How does a binder grip a surface where greasy side chains lie beside polar groups and exposed backbone? It has to cover the first without burying the second unpartnered. That is the problem posed here to a nanobody by a segment of FabG, the 3-oxoacyl-[acyl-carrier-protein] reductase of the Klebsiella/Raoultella group. All structures and effects of mutation below are computed, not measured.

Target sequence: MSFQHKVAIVTGSTAGIGEVVAEQLHQAGARVIVVGRSREQAERKAKSLSADGRTAAGIACDVSQPEQVRRMIDEVVSRFGRLDLCG

Starting nanobody: QVQLVESGGGLVQAGGSLRLSCAASGSTSPPALYGWYRQAPGKQRELVAVILSHGSRAYADSVEGRSTISSDNAKNTVYLQLSSLKPEDTAVYYCNALGDRGSPEGGNGLYWGQGTQVTVSS

A model of the two together, with the target as the first chain:
């Protein structure tokens, strides 16, 4: 997997274009953080990509609020040790 | 309707450089993602580099430090600059693009080019 060990945050990835971006990166081997305003939808999408939770996780974040974005980034870096792509 | 055409491949000696281009026609808006993939003989196609619409980029470890992905949205073109080429970089290189004219409903498909051959001689 050419992107194995890469960590990607994909905002708006519970549906639409963002969902497909997340799927493409996950297929390449990246660990993908699915982000949306609904925790339940983000976690459900992440589980569909990675049933055991090893290569995908869901985070609820209102990306219009800078403090929530900062906390999300800090949590991802703390939990996974890196952040290679954020979009 | 969107068509992607790669160019810039060829035969190059190890240590050399190439710039690959991928021009998108039939679209007037930037895609959500451009990707460069490669497929060496007998191997599965692998993602080499990706650029998102806001400019965030990432690279496979095998080419990190030796490659640069960039885009020119006015030309609907994505580039992959490869340097310090090695024989193991020999492959058909494909670009892809994700997105449409800014709508998620009918046009947010994944588009692939036909590929351009890169051959690195030792």
């Amino acid at each position: 997997m050419s992107f194995q060990h890469k960590v990607a945050i994909v905002t708006g990835s519970t549906a639409g274009i963002g969902e497909v971006v997340a799927e493409q990166l996950h297929q390449a081997g990246a660990r993908v953080i699915v982000v949306g305003r609904s925790r339940e939808q983000a976690e459900r999408k992440a589980k569909s990509l990675s049933a055991d939770g090893r290569t995908a996780a869901g985070i609820a974040c209102d990306v219009s609020q800078p403090e929530q974005v900062r906390r999300m980034i800090d949590e991802v870096v703390s939990r996974f040790g890196r952040l290679d792509l954020c979009g | 309707q969107v068509q992607l055409v790669e160019s810039g491949g060829g035969l190059v000696q190890a240590g050399g450089s190439l710039r690959l281009s991928c021009a998108a026609s039939g679209s007037t808006s930037p895609p959500a993602l451009y990707g460069w993939y490669r497929q060496a003989p007998g191997k599965q196609r692998e993602l080499v580099a990706v650029i998102l619409s806001h400019g965030s980029r990432a690279y496979a470890d095998s080419v990190e430090g030796r490659s640069t992905i960039s885009s020119d949205n006015a030309k609907n073109t994505v580039y992959l600059q490869l340097s310090s080429l090695k024989p193991e970089d020999t492959a058909v290189y494909y670009c892809n693009a994700l997105g449409d004219r800014g709508s998620p409903e009918g046009g947010n498909g994944l588009y692939w080019g036909q590929g351009t051959q890169v051959t690195v001689s030792s």

Numbering runs sequentially along each chain, not by an antibody scheme. Mutations are always in the binder, and each mutant is made from and compared with the reference, the best design so far.

Tell me if R57T/A58M compromises predicted binding. Yes, severely. In CDR2, position 57 only grazes the target's D84 and L85, before and after. A58 rests against target F3 and L85, and methionine extends to K6 and D84 as well. Meanwhile the binder's E46, V50 and A60 lose contact with S2, L85 and F3 respectively, which suggests the longer side chain props the surfaces apart.

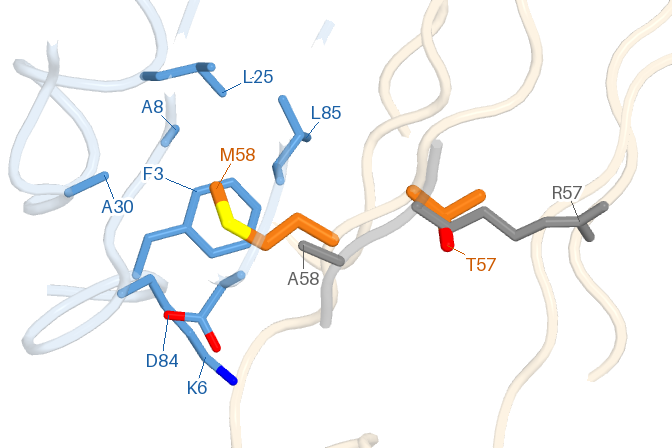
R57T/A58M near target F3, K6, D84 and L85, with old side chains gray, new ones orange and target residues blue. Throughout, dashed lines are the polar contacts of just the one model drawn; the text follows the consensus of the predictions, so the two can differ.

I'm curious: is L33I/A58G expected to hold the target more firmly than the reference? No, far less firmly. In CDR1, L33 lies against V21 of the target helix, whereas I33 finds no steady partner. Without alanine's methyl group, G58 scarcely reaches target F3 and L85. Either loss of nonpolar contact could be responsible.

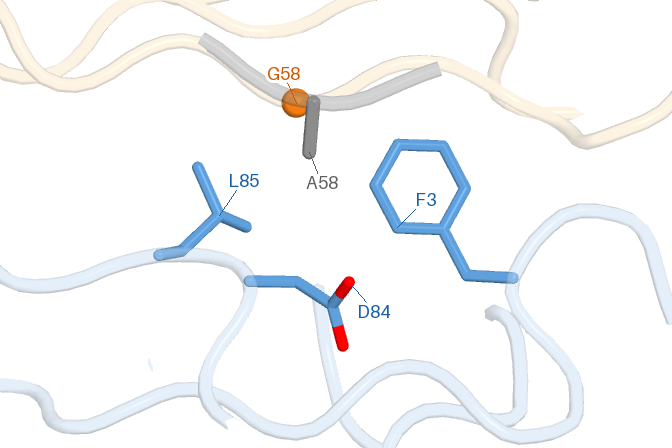
A58G beside target F3, D84 and L85.

Is predicted binding preserved in the A58M mutant? No, it is greatly reduced. Methionine again spreads over target F3, K6, D84 and L85, while binder E46 leaves S2 and V50 leaves L85. New contacts from binder A32 to I17 and N108 to V20 do not compensate. This mutation is harmful without R57T, probably through crowding.

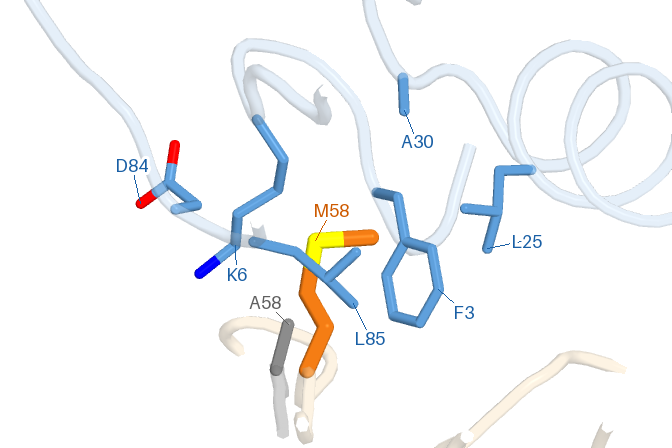
A58M among target F3, K6, D84 and L85.

What is the modelled effect of L52P/S103G? Negative, and strongly so. CDR2's L52 covers target L85, while S103 in CDR3 has no steady partner. The mutant cannot be placed reliably on the target. Proline may distort CDR2 and glycine may loosen CDR3, but their effects cannot be separated.

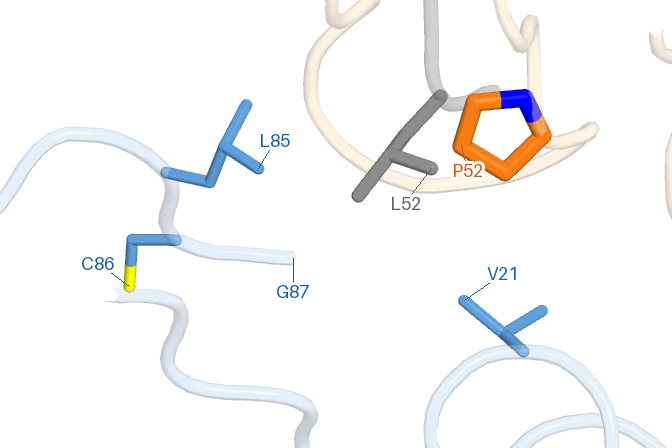
L52P near target V21, L85, C86 and G87.

Does L52R/S56R represent a predicted improvement? No, a major regression, with no dependable binding arrangement. In the reference, L52 meets target L85 and S56 hydrogen-bonds to the backbone of target C86. Long, charged arginines seem poor substitutes for these short-range contacts.

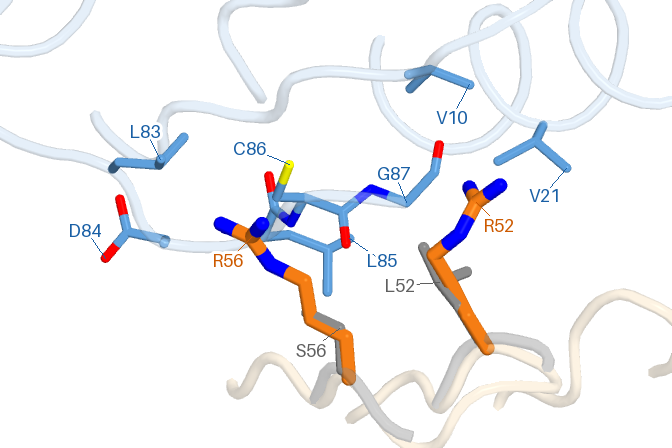
L52R/S56R laid onto the reference pose, near target V21, D84, L85 and C86.

Predict the outcome of S56Y/L110Y on complex formation. It is predicted to be strongly disfavored. The mutations replace the serine bonded to target C86 and the CDR3 leucine lying against target Q24. The mutant's placement is uncertain, so excess aromatic bulk at either site is only a plausible explanation.

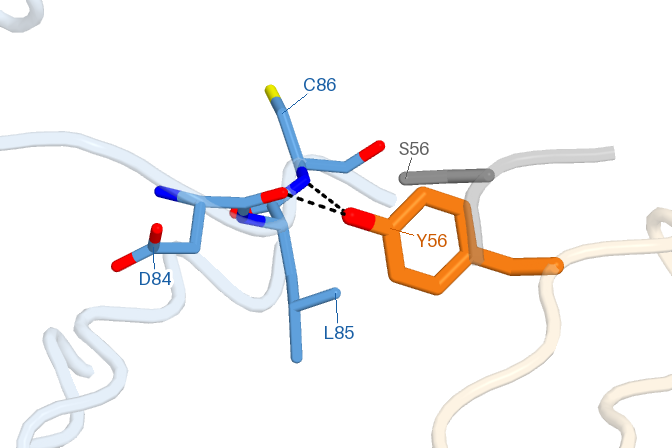
S56Y beside target D84, L85 and C86.

Tell me if S103Y compromises modelled binding. Yes, it does. Neither serine nor tyrosine at this CDR3 position touches the target steadily. Elsewhere, binder A32 gains target I17 and V50 loses L85. The effect may be indirect, and the contacts do not clearly explain it.

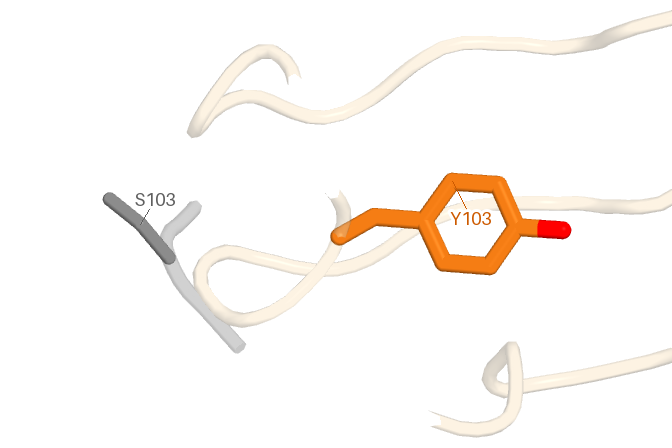
S103Y, with the old binder laid onto the new pose and no target residue close enough to draw.

Would you expect A58W to leave the target more firmly bound? No, the prediction is much weaker binding. The largest side chain replaces a methyl group nestled against target F3 and L85, and no trustworthy arrangement emerges. Together with methionine, this suggests that position 58 has little room to spare.

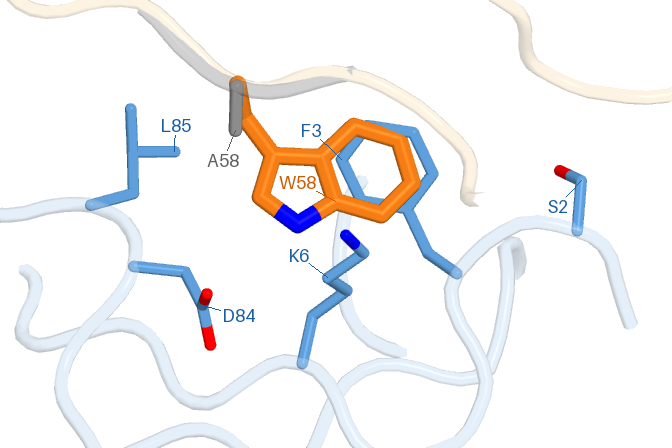
A58W laid onto the reference pose, near target F3, K6, D84 and L85.

Is computed binding preserved with L33I? No, it falls sharply. Both isomers touch target V21 here, so the contacts do not account for the drop. Isoleucine branches closer to the backbone, which may alter the fit or the shape of CDR1. Since L33I is so costly alone, the earlier double mutant says little about A58G.

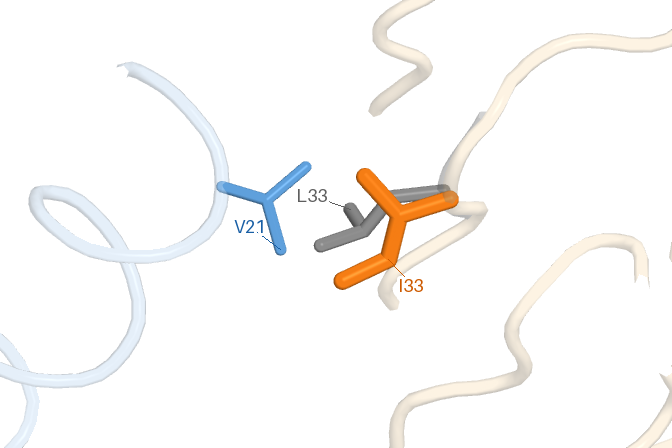
L33I beside target V21.

What does V50K/Y59R do to predicted binding? Harm, and a great deal of it. In the reference, CDR2's V50 lies against target F3 and L85, and Y59 makes a backbone hydrogen bond with target K6. The mutant has no credible placement. Burying lysine in a greasy patch, or bringing positive charge near K6, could each be to blame.

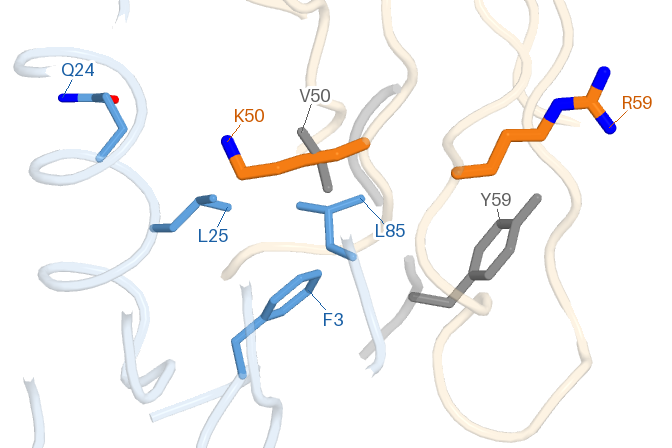
V50K/Y59R laid onto the reference pose, near target F3, Q24, L25 and L85.

Is L52Q an improvement in modelled binding? No, a large regression. Glutamine keeps leucine's contact with target L85 and adds G87, and binder N108 reaches V20. More contact is not necessarily better contact: a polar amide probably pays to shed its water against L85, where leucine benefits from burial.

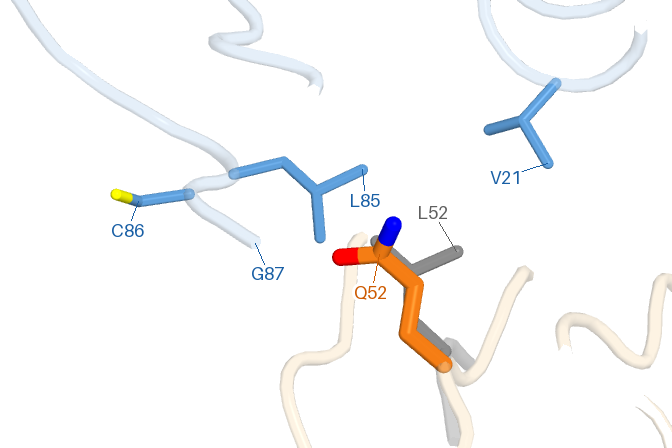
L52Q near target V21, L85, C86 and G87.

Predict how N108H affects complex formation. It is predicted to be favored. CDR3's N108 only brushes target G16 and I17, whereas histidine settles against both, and binder A32 also gains I17. The flat ring probably covers the start of the target helix better than a small amide can. This mutant becomes the reference.

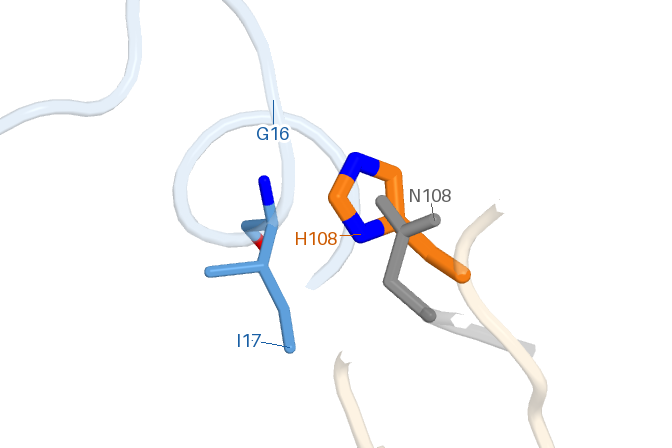
N108H against target G16 and I17.

Tell me if H54N/L98I compromises predicted binding. It doesn't; it strengthens it. CDR2's H54 has no steady partner, but N54 hydrogen-bonds to the backbone of target C86. In CDR3, L98 touches target I17, V20 and V21, while I98 shifts along the helix to V20, V21 and Q24. Binder Y37 now leans on Q24, and both it and N96 hydrogen-bond to that residue, although A32 loses I17. Better pairing of polar groups may explain the gain, but neither mutation can be credited alone. Both join N108H in the new reference.

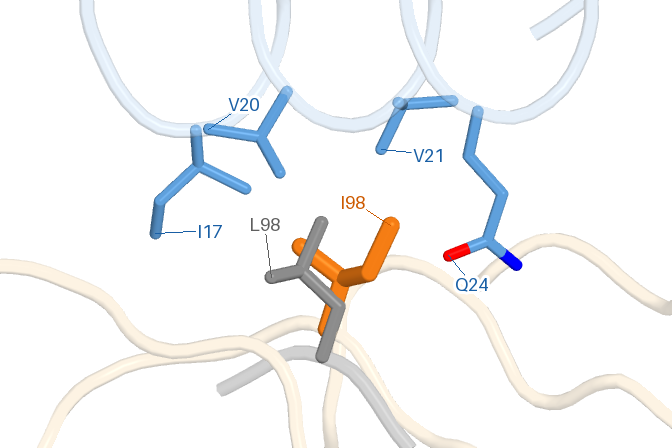
L98I beside target I17, V20, V21 and Q24.

I'd appreciate your insight: is S56D/Y59K expected to bind more firmly than this reference? No, much less firmly. D56 loses serine's bond to target C86, and K59 loses the backbone bond to K6, merely skimming target M1. The binder shifts, giving up E64's salt bridge to K6, N96's bond to Q24 and Y37's packing there. Changes in CDR2 thus appear to unsettle distant contacts too.

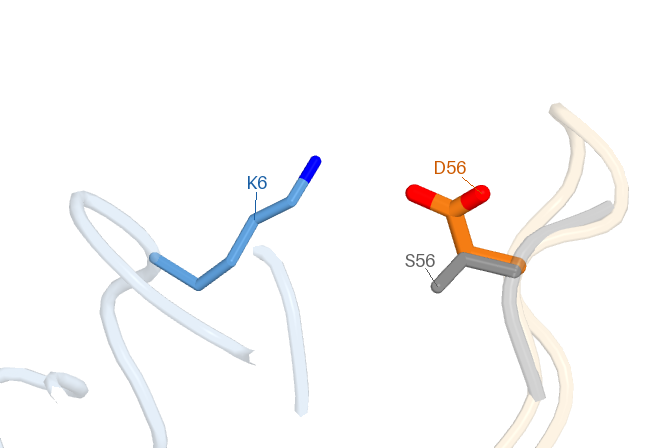
S56D and target K6, with the old binder laid onto the new pose.

Is predicted binding preserved in the L110M mutant? Yes, essentially preserved. L110 by now only grazes target Q24. Methionine makes fuller contact, but binder Y37 stops packing against that same residue, so the exchange appears to be even. The reference keeps L110.

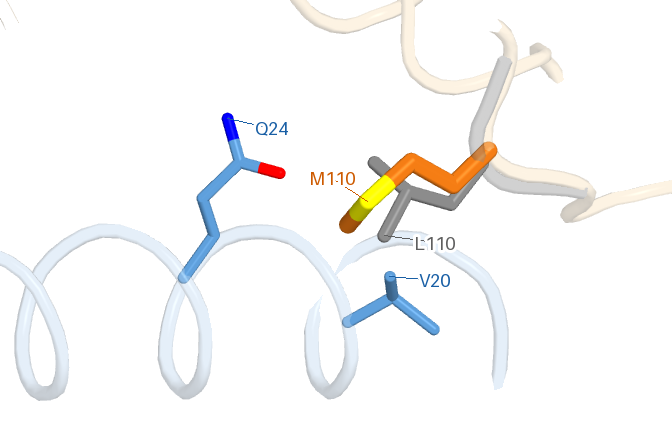
L110M near target V20 and Q24.

What is the computed effect of N54D? Negative, heavily so, and the binder's position becomes uncertain. Asparagine can donate a hydrogen bond to the target's C86 backbone, while similarly shaped aspartate cannot. Because the earlier H54 managed without that bond, the added negative charge probably contributes as well.

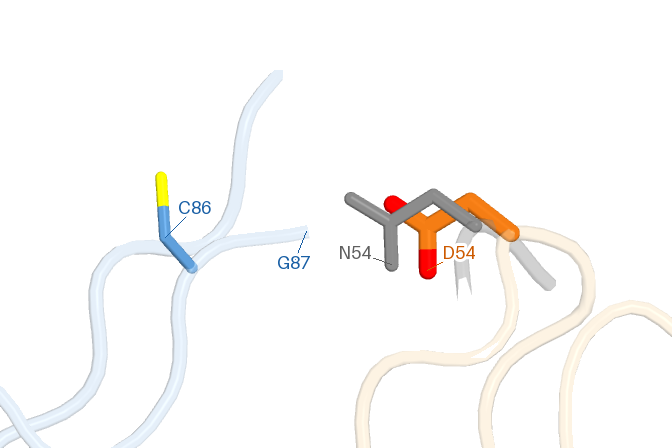
N54D beside target C86 and G87.

Does S56R/D100E improve predicted binding? No, it is a steep regression. R56 just brushes target L85 and C86, without serine's hydrogen bond. CDR3 position 100 stays at the fringe of target I17 with either acid. Binder Y37 loses Q24 and V50 loses L85. The contacts point toward position 56, though it is never mutated alone.

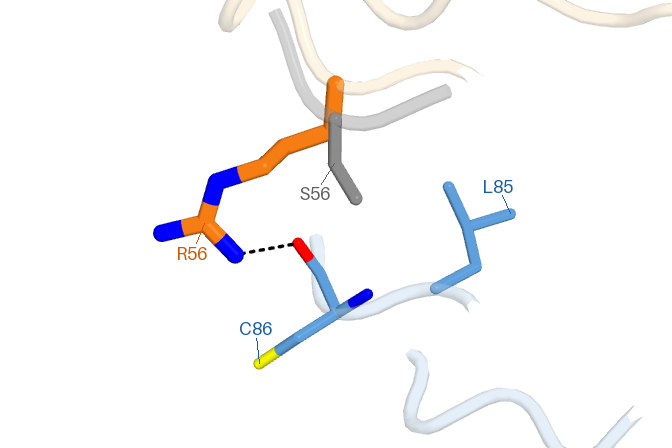
S56R beside target L85 and C86.

Predict the outcome of A32P on complex formation. It is predicted to be strongly disfavored. CDR1's A32 lightly touches target I17 and V21, and proline presses more fully against I17. However, binder H108 loses G16 and V20, and Y37 no longer packs against Q24. The rigid ring may buy local contact by displacing better ones.

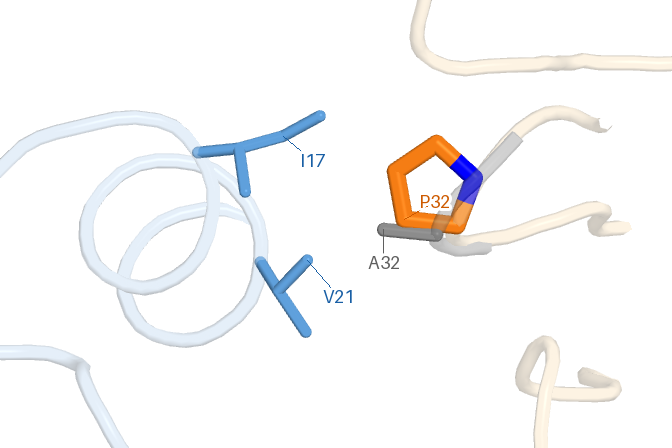
A32P near target I17 and V21.

The best design overall therefore carries H54N/L98I/N108H. It is predicted to bind far better than the starting nanobody, with a confidently modelled interface.

Final nanobody: QVQLVESGGGLVQAGGSLRLSCAASGSTSPPALYGWYRQAPGKQRELVAVILSNGSRAYADSVEGRSTISSDNAKNTVYLQLSSLKPEDTAVYYCNAIGDRGSPEGGHGLYWGQGTQVTVSS

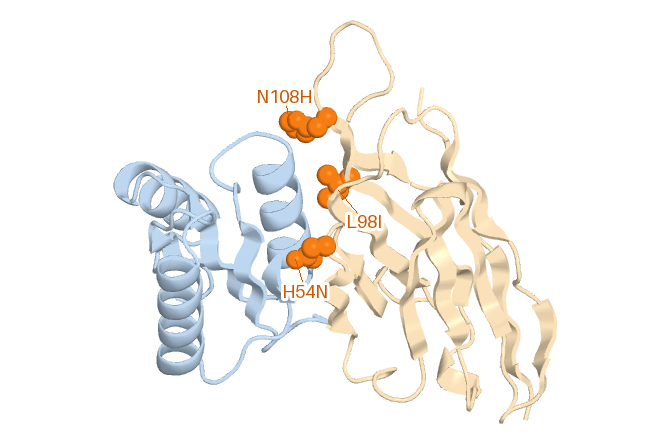
The final complex, with the target pale blue, the binder pale orange and side chains that differ from the start as orange spheres.

What does this target want? The predictions favor closely fitted nonpolar side chains over its F3, L25 and L85 patch, supplied by binder L47, V50, L52 and a small A58. Along the target helix they favor leucine at 33 against V21, I98 across V20, V21 and Q24, and a histidine ring at 108 over G16, I17 and V20.

Around that core, the favored design pairs the target's polar groups. Small, neutral N54 and S56 bond to the C86 backbone, Y37 and N96 to Q24, and the backbones of L47 and Y59 to S2 and K6, while acidic D61 and E64 form salt bridges with K6. Position 110 accepts leucine or methionine.

The predictions argue against bulk at 58, glutamine at 52, aspartate at 54, isoleucine at 33, proline at 32 and tyrosine at 103. Charged or bulky replacements at 50, 56 and 59 also fare poorly, though only in paired mutations. Throughout, an added contact is worth little if it disturbs the surrounding fit.